# A nanobody against a Bacteroidota diphthamide synthase domain-containing protein

The nanobody covered a surface of helices and neighboring loops on its target, a diphthamide synthase domain-containing protein from Bacteroidota. Acidic and basic side chains lay there among aromatic and aliphatic ones.

Target sequence: MNNNLIPVVLNWSSGKDAALAYKLLQQDRYNVTQLLTTVNDEYDRVVMHGVREDLLDAQAERMGLPLIKVKLPAAPTDDAYRQAMQSTLTGLKEAGIHTAAFGDIFLEDLKIYREQQLAQVGFDAVFPLWEKDTRALVAMVEDAGIEAVIVCVNEKFLGKDFLGRKIGRDLLRDLPENVDPCGENGEFHTFVYNAPFFSSAVPVAEGEVVYKAYTQAEDDKDKWNTGFYFLDLLPAT

Starting nanobody: QLQLVESGGGLVQAGGSMRLSCAASRNVVFGKAGWHRQAPGKQRELVAKIENRNIDYADSVKGRFTISRDNTKNTVYLQMNSLKVEDTAVYYCAAQHEEIGKTYWGQGTQVTVSS

Predicted structure:
């Protein structure tokens, strides 16, 4: 074990940004020793990944890393969230982890919030993808051999024919101009089924495409909620 | 307890300007925030929404209203210019908590545009 490396818990979203963040951290002064995922029911933000929990487990297994799942009640409050996260981080700190990493790219208010919350429990925050060009990040994902597919699209920005598309330069050519190449504004989410740091690919099959929207009363024309299409990825044998 | 508090409403002459503010009662991040309005006898309608870097406006306010936010103050703004009598309504702030997905609503602030 290299005693000069900083141990890190990585926020693991199953997608390409978390995977690329992992690769960049391992090339720097960091050692990712723990994965962390928050699992909750969302009312107006559909489960952004739509990924089955056993597929998250399969990713962590192939990375050889433990995965902590912070489970929130179906209708959590901000206090419940803060308390669950502080309890988890306190446990990690007792295990010698004082740094948390995130795959966020350019959402400044989220970065500031994460830094402030982590500081309350004595953690440093790192953002290895921060403010990198998102077209360049897609190229880096492809060049790194990180294999990811789109599993969720926001219908306002992308049609369902983008589901199952592989992340790479071919996708960039087909994306509309108003869509961030990395989907950082919530335009799409991805699942990584293979990477050079996986012991083997996660075997997946395409299941059903499911549409979800939260709508107000039927005579409300300018709706707050946005519909999403999800591709239900299935474990394959 | 997390609450959204609107301010800045009141009486304004047609053609005038007004700025509404919506502040969270504690430090929190909202992935989506916006303004709705409800005129007497009408259904509530979305006026403006900001979701990360994406902004949407109702057609009736495009070019006149501007939504913005200050990430250091947990505050969302609605700048309303060239106000019309038909803009008279109660304006509601809404914001979706980034980490838990819950949408919070303010109690509303009255905007009255007189001719």
């Amino acid at each position: 074990m290299n005693n000069n490396l900083i141990p890190v818990v990585l926020n693991w979203s199953s997608g390409k940004d978390a995977a690329l963040a992992y690769k960049l951290l391992q090339q720097d002064r960091y050692n990712v020793t723990q994965l962390l995922t928050t699992v909750n029911d969302e009312y107006d933000r559909v489960v952004m990944h739509g990924v089955r929990e056993d597929l998250l487990d399969a990713q962590a297994e192939r990375m050889g890393l433990p995965l902590i799942k912070v489970k929130l009640p179906a209708a959590p409050t901000d206090d419940a969230y803060r308390q669950a996260m502080q309890s988890t981080l306190t446990g990690l700190k007792e295990a010698g982890i004082h740094t948390a990493a995130f795959g966020d790219i350019f959402l400044e208010d989220l970065k500031i919030y994460r830094e402030q919350q982590l500081a309350q429990v004595g953690f440093d925050a790192v953002f290895p993808l921060w403010e990198k060009d998102t077209r360049a990040l897609v190229a880096m994902v492809e060049d790194a051999g990180i294999e990811a597919v789109i599993v969720c699209v926001n219908e306002k920005f992308l049609g369902k024919d983008f589901l199952g598309r592989k992340i790479g330069r071919d996708l960039l050519r087909d994306l509309p101009e108003n869509v961030d190449p990395c989907g950082e504004n919530g335009e799409f989410h991805t699942f990584v089924y293979n990477a050079p740091f996986f012991s083997s690919a996660v075997p997946v099959a395409e299941g059903e495409v499911v549409y979800k929207a939260y709508t107000q009363a039927e005579d409300d024309k300018d709706k707050w909620n946005t519909g999403f299409y999800f591709l239900d990825l299935l474990p394959a044998t | 307890q997390l609450q959204l508090v609107e301010s800045g409403g009141g009486l304004v002459q047609a053609g005038g300007s007004m700025r509404l503010s919506c502040a969270a009662s504690r430090n929190v991040v909202f992935g989506k925030a916006g303004w709705h309005r409800q005129a007497p006898g009408k259904q509530r309608e979305l006026v403006a929404k900001i979701e990360n870097r994406n902004i949407d406006y109702a057609d009736s306010v495009k070019g006149r209203f501007t939504i913005s936010r200050d990430n250091t103050k947990n505050t969302v703004y609605l700048q309303m210019n060239s106000l019309k009598v038909e803009d008279t309504a109660v304006y509601y702030c809404a914001a979706q908590h980034e980490e838990i997905g819950k949408t919070y609503w303010g109690q509303g602030t009255q905007v009255t545009v007189s001719s």

All structures and binding effects described here were predicted, not measured. A script chose the substitutions, applying each set to the baseline, the best design up to that point. Numbering is sequential along each chain, and residues belong to the binder unless marked as the target's.

## CDR1 at the helices and loops

In step 1, V28L and G31D left the predicted hold on the target far looser than the baseline's. V28 had only grazed target D78, R82 and Y113, and G31 had no stable partner. The variant could not be placed reliably, so its contacts offered no explanation.

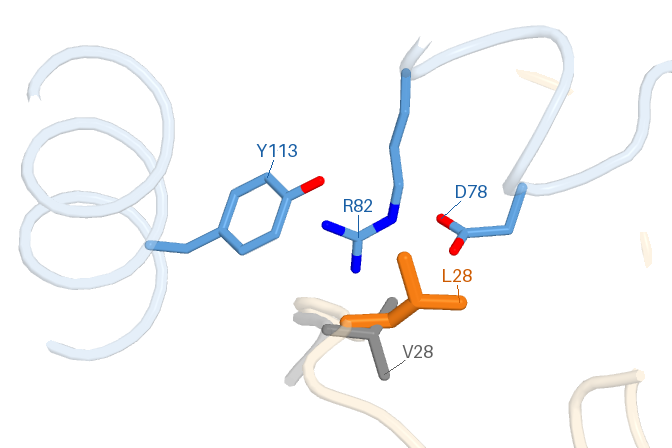
V28L is overlaid on the earlier pose near target D78, R82 and Y113, with the old side chain gray, the new one orange and target residues blue. The close-ups each come from a single predicted structure, whose polar contacts are dashed; the text follows the consensus of the predictions, so the two can differ.

Step 2 modeled V29L, G31Q, K32F and R53Y, which appeared to impair binding severely. V29 had rested against target D109, L110 and Y113, while K32 and R53 had hydrogen-bonded to target W224 and N185, respectively. Again no dependable pose emerged. Both discarded variants replaced G31, so the loop may need glycine's flexibility, though that substitution was never isolated.

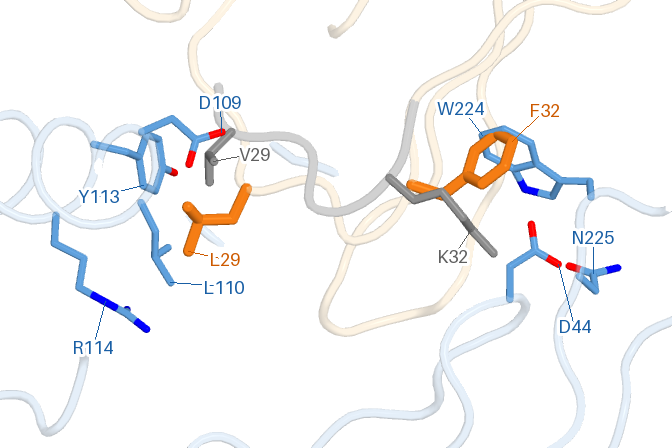
V29L and K32F are overlaid on the earlier pose beside target D109, L110, Y113 and W224.

## Polar contacts across the CDRs

With T103D in step 3, the binder was expected to bind more tightly. In CDR3, threonine had both packed against target W224 and hydrogen-bonded to it, whereas aspartate kept only the bond. A carboxylate may have been the better acceptor there. This variant became the baseline.

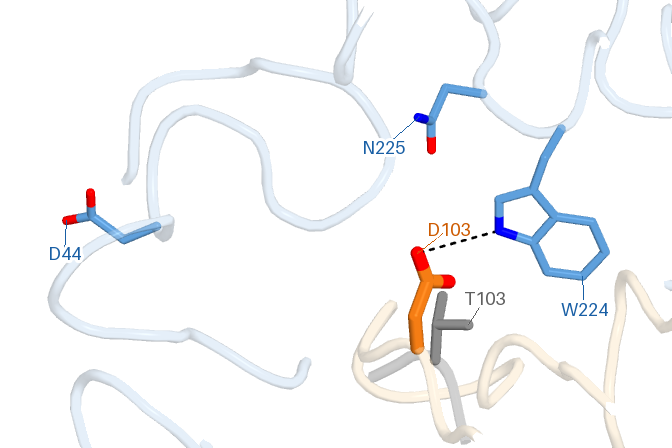
T103D is shown with target D44, W224 and N225.

After N27Q in step 4, the predicted affinity was about the same. Either CDR1 amide hydrogen-bonded to target Q116, and the backbone bond to target R82 persisted. The extra length apparently added nothing, and N27 stayed.

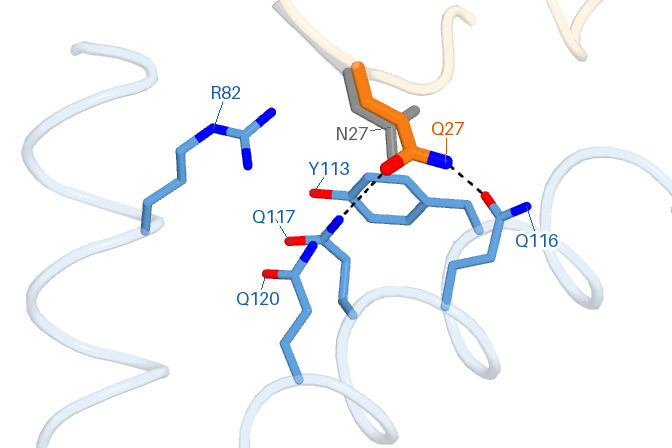
N27Q is shown with target R82, Y113 and Q116.

Under D56L in step 5, computed affinity held steady. This CDR2 position exchanged a salt bridge with target K156 for packing against target K223. Exposed salt bridges often contribute little, which could explain the even trade. D56 was retained.

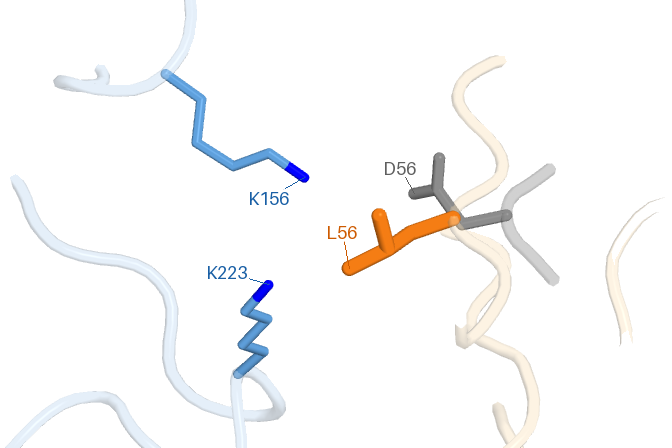
D56L is shown with target K156 and K223.

Owing to H97R in step 6, the modeled complex weakened greatly. The CDR3 histidine had lain against target D78 and hydrogen-bonded to it. Arginine formed a salt bridge there and a hydrogen bond to target Y113, but R26 lost its packing and N27 its backbone bond at target R82. The longer side chain may have disturbed CDR1, and H97 stayed.

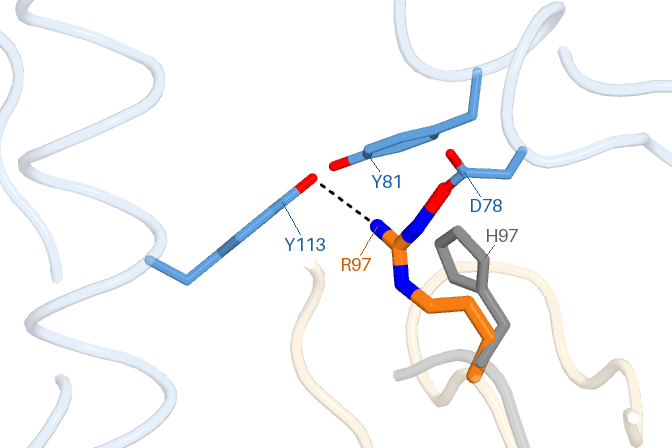
H97R is shown with target D78, Y81 and Y113.

## CDR2 and CDR3 against the target's loops

In step 7, R53G and D56W left the predicted grip much looser. Glycine gave up arginine's packing against target F106, tryptophan traded the target K156 salt bridge for contact with target K223, and the binder shifted. Since leucine had tolerated losing that bridge, tryptophan's bulk or the glycine seemed likelier causes. Neither was kept.

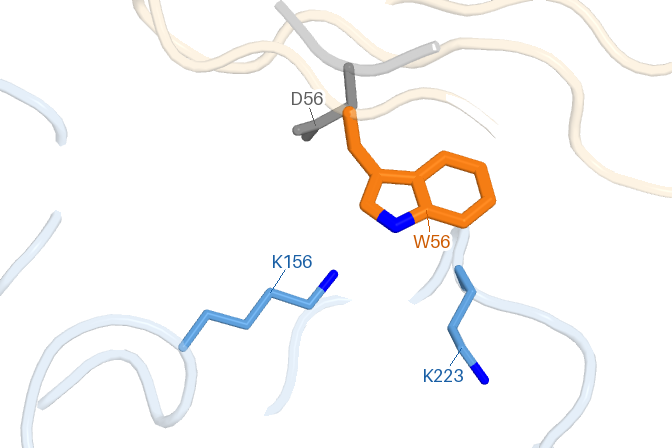
D56W is shown with target K156 and K223.

Step 8 modeled N52Y and N54Y in CDR2, and the pair appeared to enhance binding. Y52 still lay against target L107 and N185, though without asparagine's bond to the latter's backbone. Y54 kept the contact with target F157, spread onto target N185 and E187, and hydrogen-bonded to target E187 and the target N178 backbone. Rings with polar tips plausibly suited this mixed surface, and both entered the baseline.

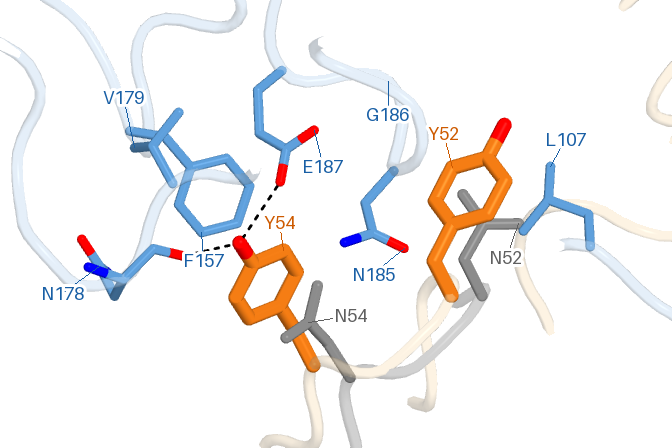
N52Y and N54Y are shown with target L107, F157, N178, N185 and E187.

With D103F in step 9, the binder was expected to bind less tightly. Phenylalanine lost the hydrogen bond to target W224 and merely brushed target Q216. K32 also lost its bond to the target W224 backbone, although K49 gained one. This suggested a preference for a polar acceptor at position 103, and aspartate stayed.

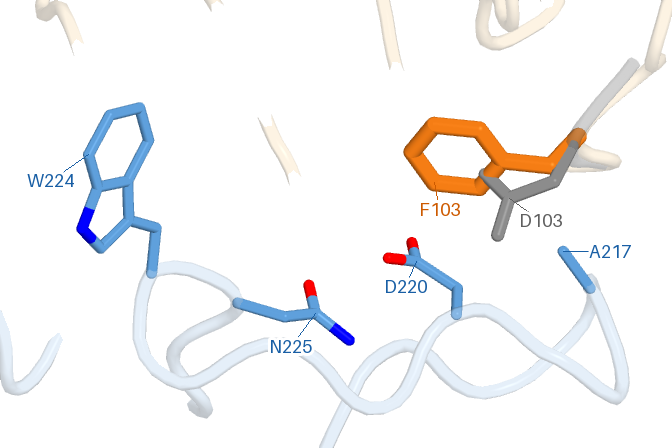
D103F is shown with target A217, D220, W224 and N225.

## The helical face and its flanking loops

After R26Q, K32G, E51R and Y54R in step 10, the predicted affinity was far lower. Q26 lacked arginine's salt bridges to target D78 and D79, G32 scarcely reached target W224, and R54 kept none of tyrosine's contacts. A new bond from R51 to the target N185 backbone apparently could not offset such widespread losses, and the set was dropped.

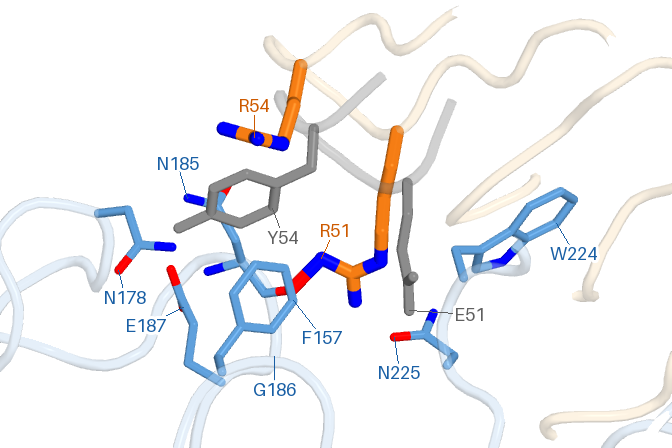
Y54R and E51R are shown with target F157, N178, N185 and E187.

Under V29M, Y52N, I100Y and D103I in step 11, computed affinity went down. M29 kept valine's partners, and N52 regained its original bond. In CDR3, Y100 exchanged packing against target T77 for a hydrogen bond to target D78, while H97 lost its own bond to that residue. I103 touched target T215 and W224 without hydrogen bonding. No single cause could be separated, and the baseline stood.

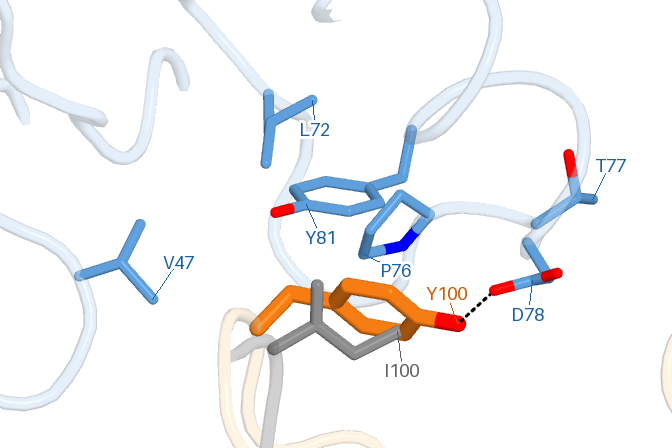
I100Y is shown with target P76, T77, D78 and Y81.

Owing to R26S, Y54E, A95V and Y104R in step 12, the modeled complex weakened sharply. S26 lost the salt bridges, and R104 lost tyrosine's bond to the target D78 backbone. E54 lay against target K156 and F157 but forfeited tyrosine's hydrogen bonds, perhaps repelled by target E187. Position 95 remained marginal to the interface, and nothing was carried forward.

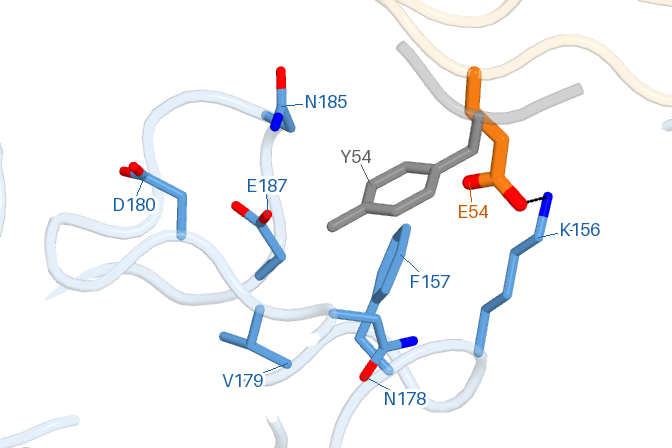
Y54E is shown with target K156, F157, N178 and E187.

In step 13, R26Q and D103F left the predicted hold looser than the baseline's. Glutamine again surrendered the salt bridges to target D78 and D79, and F103 packed against target W224 without bonding to it. Because D103F had been unfavorable alone, the cost of R26Q remained uncertain. Both were discarded.

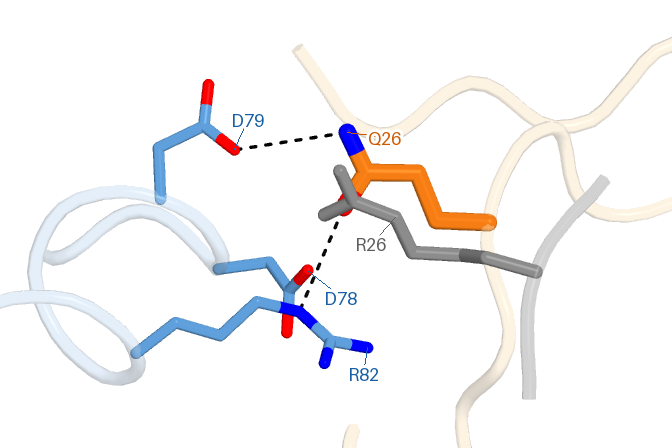
R26Q is shown with target D78, D79 and R82.

Step 14 modeled N27Y and Y52S, which appeared to impair binding. Y27 gave up the bond to target Q116 for one to the target D109 backbone and packed against target D109, I112 and Y113. S52 bonded to target N185 but no longer reached target L107, and Y54 lost its bond to target E187. The Y52 ring may have helped position its neighbor. The baseline was unchanged.

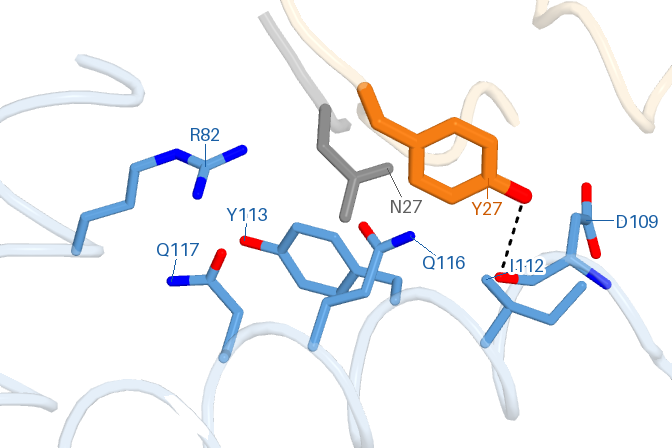
N27Y is shown with target R82, D109, I112, Y113 and Q116.

## Around target D109, L110 and Y113

With E99L and K102T in step 15, the binder was expected to bind more tightly. In CDR3, E99 had hydrogen-bonded to target Y81 and formed a salt bridge with target R114. Leucine instead nestled against target Y81, L110 and Y113, a largely nonpolar patch where burying a charge was probably costly. T102 bonded to the backbone of target P76, a residue that lysine had only skimmed. Both joined the baseline.

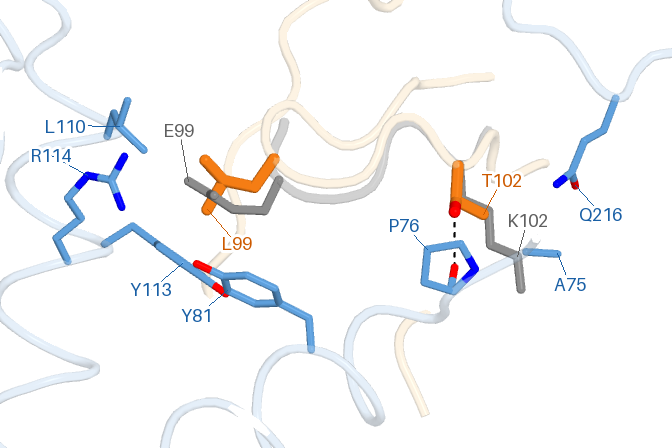
E99L and K102T are shown with target P76, Y81, L110, Y113 and R114.

After V29S, R53K, Q96R and E98S in step 16, the predicted affinity was higher. S29 lost valine's packing against target Y113 but hydrogen-bonded to target D109, which also gained a salt bridge from framework R69. K53 bonded to the target N178 backbone, whereas R53 had by then lacked a stable partner. Positions 96 and 98 stayed peripheral. The new polar contacts may explain the gain, and the whole set was adopted.

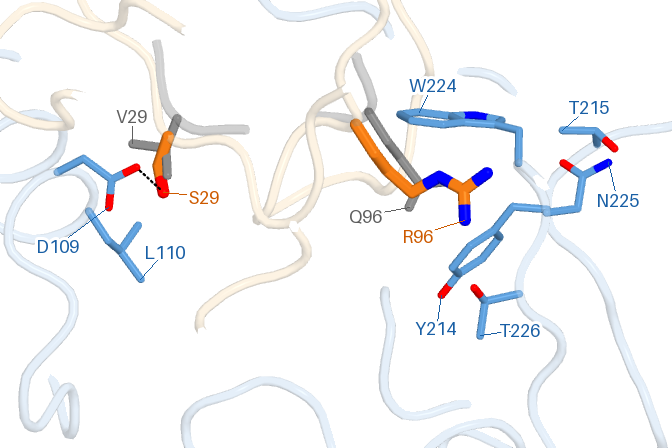
V29S and Q96R are shown with target D109, L110, Y214, T215 and W224.

Under R26K and S29K in step 17, computed affinity fell steeply. K26 kept the salt bridge to target D79 but not to target D78. K29 paired with target D109, while R69 lost that pairing and Y54 lost its bond to target E187. Lysine may have lacked arginine's span at position 26 and merely displaced an existing bridge at position 29. Neither was kept.

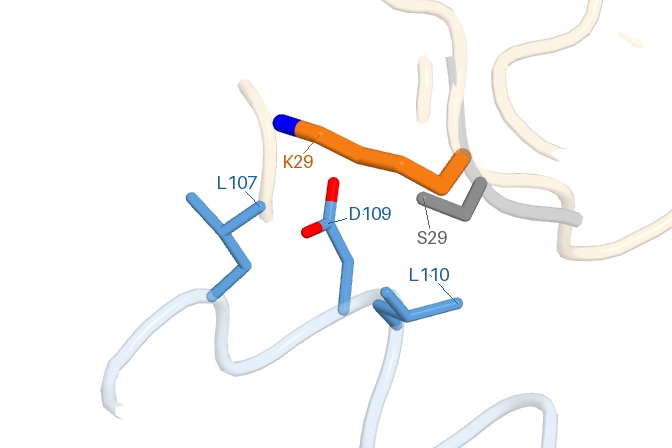
S29K is shown with target L107, D109 and L110.

## The whole interface

The best design came from step 16 and carried V29S, N52Y, R53K, N54Y, Q96R, E98S, E99L, K102T and T103D. It was predicted to bind far better than the starting nanobody, with a confidently modeled interface.

Final nanobody: QLQLVESGGGLVQAGGSMRLSCAASRNVSFGKAGWHRQAPGKQRELVAKIEYKYIDYADSVKGRFTISRDNTKNTVYLQMNSLKVEDTAVYYCAARHSLIGTDYWGQGTQVTVSS

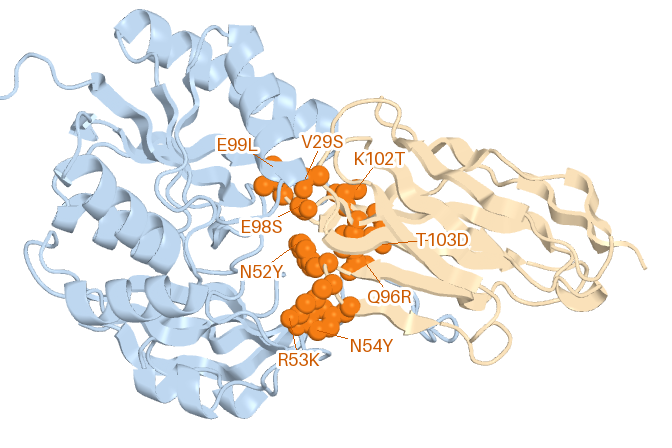
The final complex is shown with the target pale blue, the binder pale orange and side chains that differ from the start as orange spheres.

On the helices, the predictions favored R26 spanning target D78 and D79, H97 against target D78, a small hydrogen-bonding residue at position 29, and leucine at position 99 against target Y81, L110 and Y113. On the loops, they favored tyrosines at positions 52 and 54, K53 and T102 bonding to target backbone, and K32 and D103 holding target W224. Of these preferences, only those at positions 97 and 103 were tested singly. Positions 27 and 56 tolerated glutamine and leucine, respectively.

The predictions disfavored arginine at position 97, nonpolar residues at position 103, and combinations that replaced R26, G31, K32 or Y54. Overall, they favored matching each side chain to its patch while preserving neighboring contacts, since a new salt bridge did not by itself ensure tighter modeled binding.